# A nanobody meets an acyl carrier protein

Our target is an acyl carrier protein from Bacillales.

Its sequence: MSVKKQVCVLLSDQGCGVLPVDEIGEDMGLFEIGFDSLRYMEFIVLLEEHYGIQWPDDALEISSATKVKDMIGVLEGCL

Our starting nanobody, numbered sequentially along the chain: QVQLVESGGGLVQAGGSLRLSCGASGTIFSLYMYGWYRQASGKQRELVASISPRRRTVYADSVKGRFTISRDNAKNTVYLQMNSLKPEDTAVYYCKALRHTDEEVYAYWGQGTQVTVSS

Computed backbone of the complex, before any changes:
């Protein structure tokens, strides 16, 4: 499964999140899809351990402007 | 088939302690991230603590310093040590196992154990 799909599935209720995967779009905000800082940190730890990467420190903080596609972009940049 | 069985819940007075256990079977235990979630009556289920395969931990602010998650890979068991319990910690506590592969994401839930903290 592609990196984009893997991120969306992990952000869904199949992974760390609360919405079905088919309700998650790349342009949606992380808070819009029901994430909070705790779920976000679980997601980051999972990705770092799976891919053997370190999430950039300047990308750890999220805001109301942070989107699903931003997470895909950060992960792709680490691979 | 992955099975998760929680135990260790019960009734305890405020200020007391409980240790929850989650026994996992039907899988390679060491490959999973495990989390404890709780759901109080009338509220949404919330993540309390999680522990990665490499033992990295994440805690909700409301439980930091009071609760400790740990895992024993030899016994296929995840623990939640809960100290200085408050009535606000009253909930059903669920164990969750989560694994990410290049092909799928697997998530499994236990049936839950009741924790009740009386004042």

Every structure and binding outcome here comes from computation rather than experiment.

## 1. Ser52Tyr

We begin in the binder's CDR2, where Ser52 hydrogen-bonds to the target's Glu49, and put in tyrosine. Predicted affinity turns out far lower, so the starting design remains our incumbent, the best so far. The mutant has no reliable docked position. Tyrosine keeps a hydroxyl, but at the end of a bulky ring that probably cannot fit here.

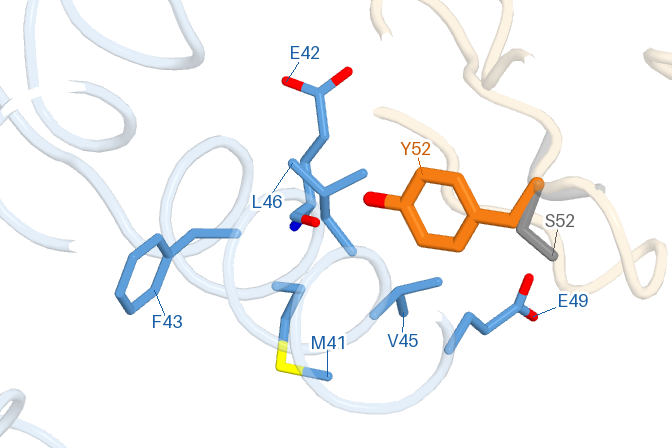
Ser52Tyr overlaid on the earlier pose near the target's Glu42, Val45 and Glu49, with the old side chain gray, the new one orange and target residues blue. The close-ups each come from a single predicted structure, whose polar contacts are dashed; the text counts only contacts that most of the models share.

## 2. Arg56Lys

Also in CDR2, Arg56 lies against the target's Val45 and forms a salt bridge with its Glu48. With lysine there, the modelled complex shows essentially unchanged binding, and the incumbent stays. Lysine preserves both interactions, and the binder's Ser52 now nestles against Glu49. In this setting, either long, positive side chain seems to serve.

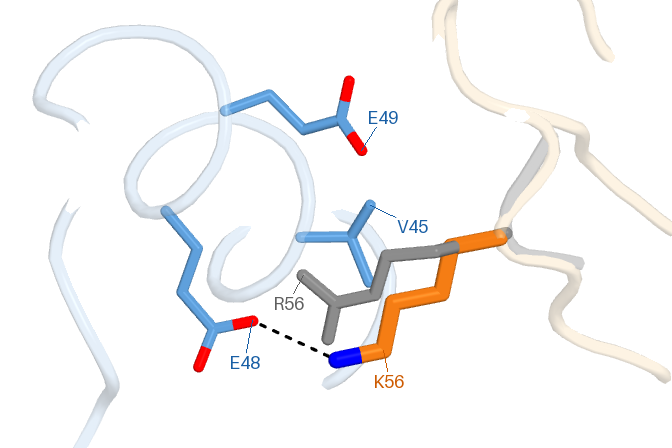
Arg56Lys with the target's Val45, Glu48 and Glu49.

## 3. Ala107Phe

Over in CDR3, Ala107 only grazes the target's Gln14. Replacing it with phenylalanine seems to help predicted binding, and this mutant becomes the incumbent. The ring settles against Gln14, while the binder's Asp102 loses a backbone hydrogen bond to the target's Gln6. The added contact surface plausibly outweighs that loss.

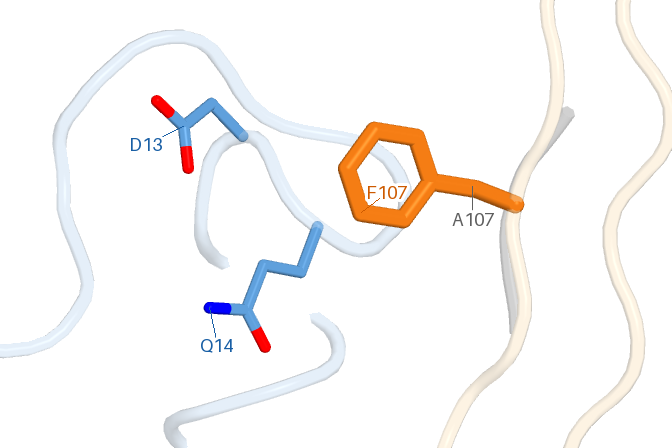
Ala107Phe with the target's Asp13 and Gln14.

## 4. Thr101Tyr

Thr101, also in CDR3, brushes the target's Met1, Gln6 and His50. With tyrosine in its place, the binder is predicted to hold the target far less firmly, and we keep the threonine. No dependable complex emerges. Such light contacts hardly explain this, though the ring may disturb the loop around it.

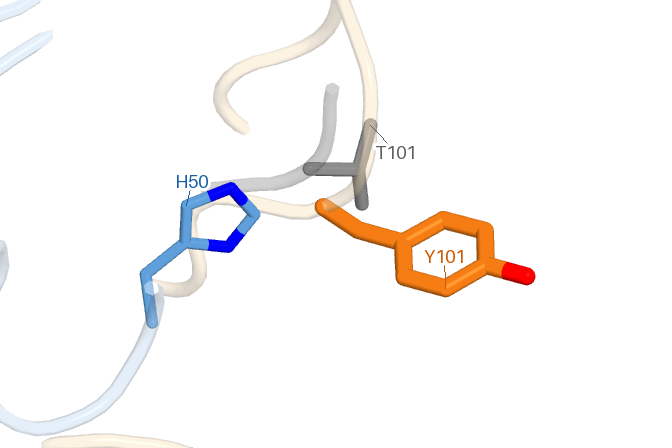
Thr101Tyr with the target's His50.

## 5. Ser52Asp

Back to the binder's Ser52 and its hydrogen bond with the target's Glu49, this time trying aspartate. Computed affinity comes out far lower, so serine stays. The mutant finds no convincing pose, perhaps because two negative charges would face each other. Taken with tyrosine, this suggests a need for something small and neutral.

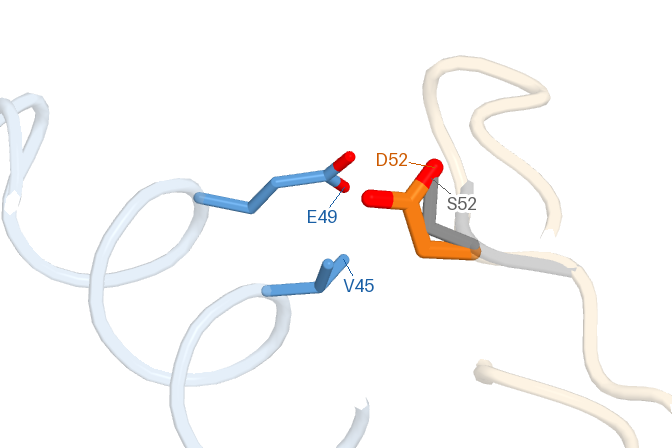
Ser52Asp overlaid on the earlier pose, with the target's Val45 and Glu49.

## 6. Asp102Glu

In CDR3, Asp102 hydrogen-bonds to the target's His50, and its backbone pairs with that of the target's Met1. Following replacement with glutamate, the complex shows severely impaired binding in the prediction, and the incumbent stands. The docking becomes uncertain. Since the charge is the same, the extra carbon may be misplacing the carboxylate or altering the loop.

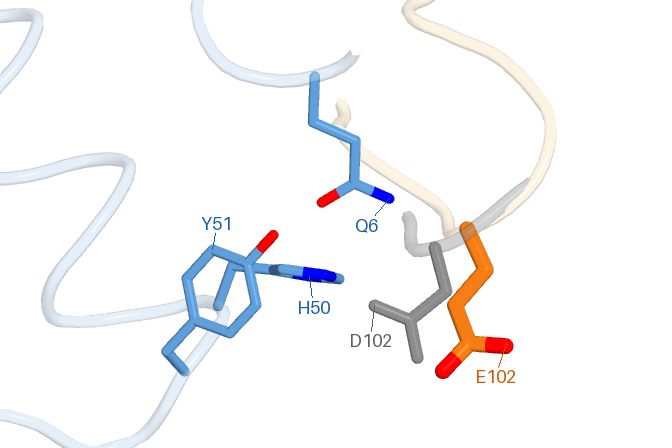
Asp102Glu with the target's Gln6, His50 and Tyr51.

## 7. Arg56His

Now histidine replaces the binder's Arg56, which spans the target's Val45 and Glu48. This seems to hurt predicted binding badly, so arginine remains. We get no trustworthy pose. Histidine is shorter and mostly uncharged, and probably cannot sustain the salt bridge.

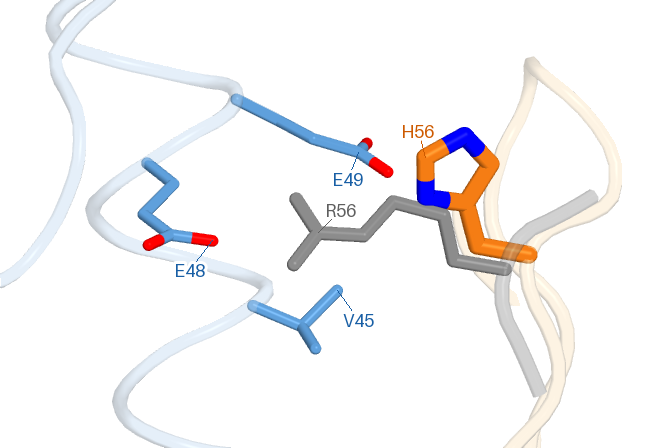
Arg56His with the target's Val45, Glu48 and Glu49.

## 8. Phe107Gly

The binder's Phe107 rests against the target's Gln14, and here it becomes glycine. The modelled binder holds the target far less firmly, and we retain phenylalanine. The mutant has no well-defined placement. Lost contact alone is a poor explanation, since alanine made little and still docked; glycine's flexibility may loosen CDR3.

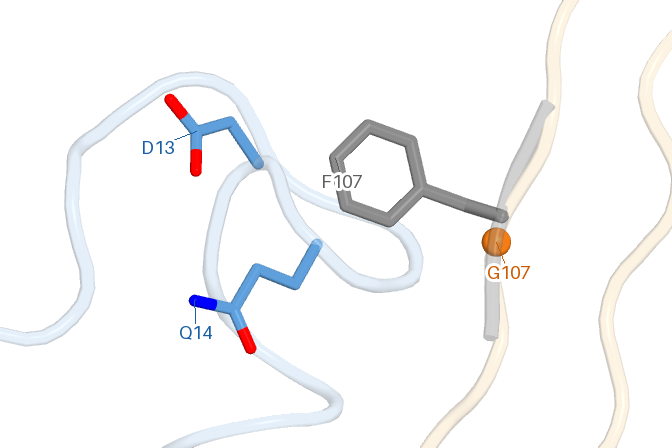
Phe107Gly with the target's Asp13 and Gln14.

## 9. Arg56Lys

We revisit lysine for the binder's Arg56, partner of the target's Val45 and Glu48, now with Phe107 present. Predicted affinity turns out far lower, and arginine stays. This time no credible complex forms. The contacts don't explain why a previously neutral replacement fails; it may reflect the background, or variability in the prediction.

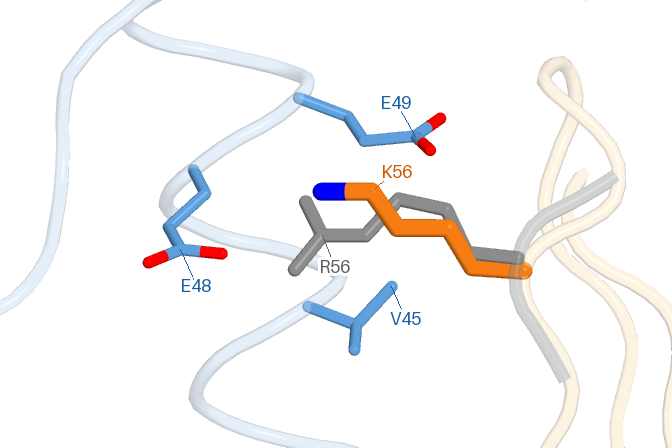
Arg56Lys in the Phe107 background, with the target's Val45, Glu48 and Glu49.

## 10. Arg54Lys

Arg54, in CDR2, leans on the target's Glu49 and hydrogen-bonds to it through the backbone. Following replacement with lysine, the complex shows improved predicted binding, and we have a new incumbent. Both interactions survive, as does the positive charge. A backbone bond can tolerate a side-chain swap, but the contacts don't reveal why lysine does better.

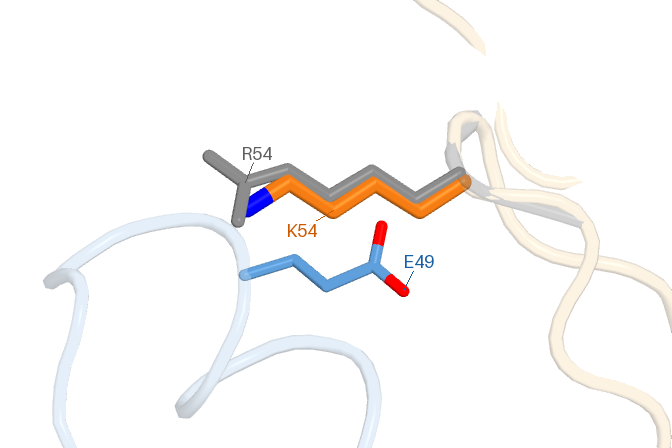
Arg54Lys with the target's Glu49.

## 11. Leu98Val

In CDR3, Leu98 sits against the target's Gly15 and Leu46. Shortening it to valine seems to hurt computed binding greatly, so we keep leucine. The mutant cannot be placed with confidence. Valine is hydrophobic too, but likely lacks the reach to fill the space between that target loop and helix.

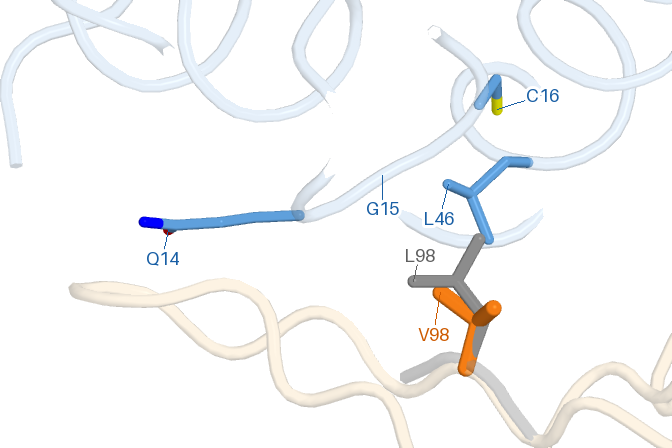
Leu98Val overlaid on the earlier pose, with the target's Gln14, Gly15, Cys16 and Leu46.

## 12. Asp102Phe

Next, phenylalanine replaces the binder's Asp102, which hydrogen-bonds to the target's Met1 and His50. The binder is predicted to hold the target much less firmly, and aspartate stays. No reliable pose appears. A phenyl ring cannot take over the bond to His50, and since glutamate also failed, both length and polarity probably matter.

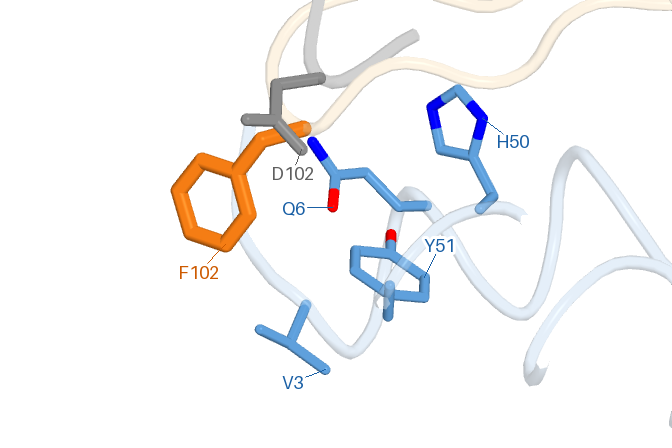
Asp102Phe with the target's Val3, Gln6, His50 and Tyr51.

## 13. Phe107Gln

We exchange the binder's Phe107, lying against the target's Gln14, for glutamine. Modelled affinity ends up far lower, leaving the incumbent in place. Yet glutamine still contacts Gln14 and even adds a hydrogen bond to the backbone of the target's Asp13. That bond may not repay the cost of taking a flexible, polar side chain out of water.

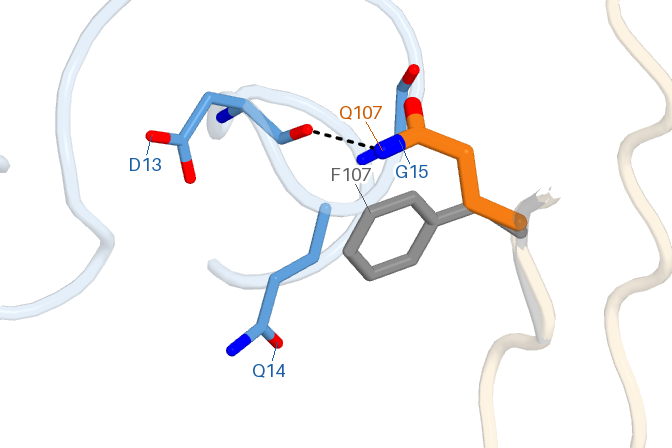
Phe107Gln with the target's Asp13, Gln14 and Gly15.

## 14. His100Leu

His100, in CDR3, is surrounded by the target's Gln6, Leu10, Leu46, His50 and Tyr51. It hydrogen-bonds to Gln6 and, through the backbone, to His50. With leucine instead, the predicted complex shows improved binding, and this mutant takes over as incumbent. The Gln6 hydrogen bond and the Tyr51 contact disappear, while everything else holds. A site lined by the target's leucines probably prefers a hydrophobic occupant, even at the price of a hydrogen bond.

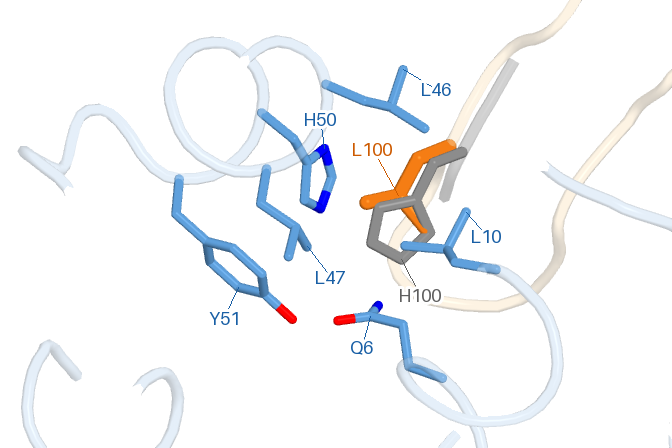
His100Leu with the target's Gln6, Leu10, Leu46, Leu47, His50 and Tyr51.

## 15. Phe107Ala

Now we turn the binder's Phe107, still against the target's Gln14, back into alanine. This seems not to matter for predicted binding, and the incumbent keeps its phenylalanine. Alanine scarcely reaches Gln14, but the binder's Thr101 gains a backbone hydrogen bond to the target's Gln6. That may compensate, or the ring may count for less with Lys54 and Leu100 present.

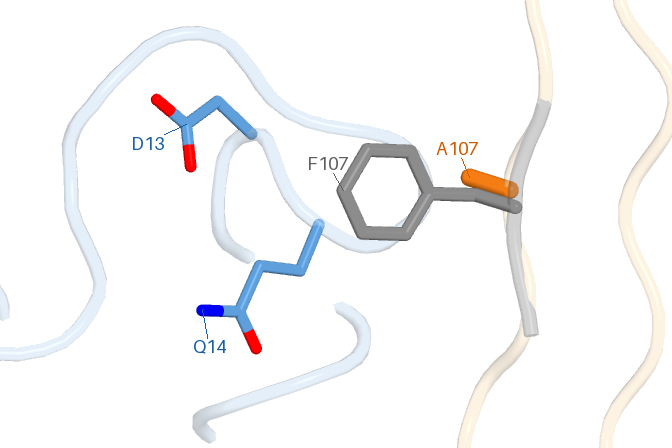
Phe107Ala with the target's Asp13 and Gln14.

## 16. Ile28Asp

Ile28, in CDR1, has no lasting contact with the target. With aspartate there, the modelled binder holds the target about as firmly, and we stay with the incumbent. Aspartate makes no steady contact either, so this position probably lies too far away for its charge to matter.

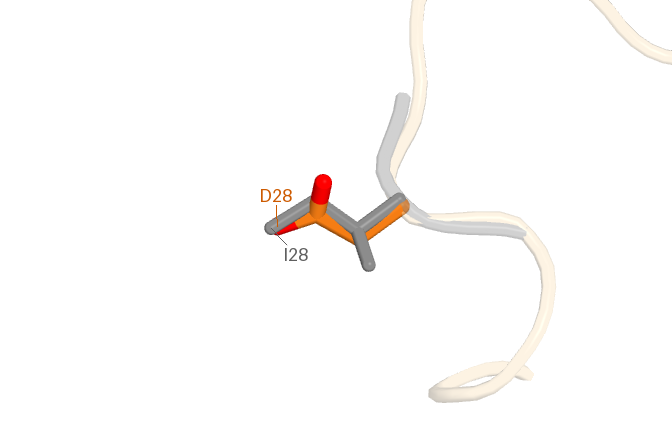
Close-up of Ile28Asp, with no target residue near enough to be drawn.

## What this target wants

Our best design carries Arg54Lys, His100Leu and Ala107Phe. It is predicted to bind far better than the start, with a confidently modelled interface.

Its sequence: QVQLVESGGGLVQAGGSLRLSCGASGTIFSLYMYGWYRQASGKQRELVASISPKRRTVYADSVKGRFTISRDNAKNTVYLQMNSLKPEDTAVYYCKALRLTDEEVYFYWGQGTQVTVSS

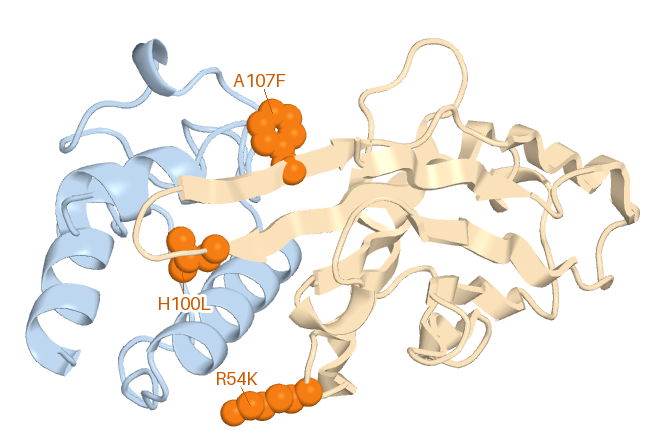
The final complex, with the target pale blue, the binder pale orange and the side chains that differ from the start as orange spheres.

The predictions favor hydrophobic cover for the target's helices. The binder's Leu98 and Leu100 meet the target's Leu46, with Leu100 also reaching Leu10. The binder's Met33, Leu47, Val58 and Val105, all untested, extend that cover over the target's Val45, Leu38 and Val9.

Around it, they favor precisely sized polar partners. The target's acidic Glu48 and Glu49 suit Arg56, Lys54 and a small, neutral Ser52 on the binder, while its His50 suits Asp102. The binder's Tyr37 and Lys96, also untested, hydrogen-bond to the target's Glu42 and Gly15. Beside the target's Gln14, binder position 107 does best with nonpolar phenylalanine or alanine.

On the binder, the predictions argue against bulk at 52 or 101, negative charge at 52, shortening 98, enlarging 102, and glycine or glutamine at 107. At 56, histidine fails and lysine is unreliable, so even a conservative replacement needs checking in the design that will carry it.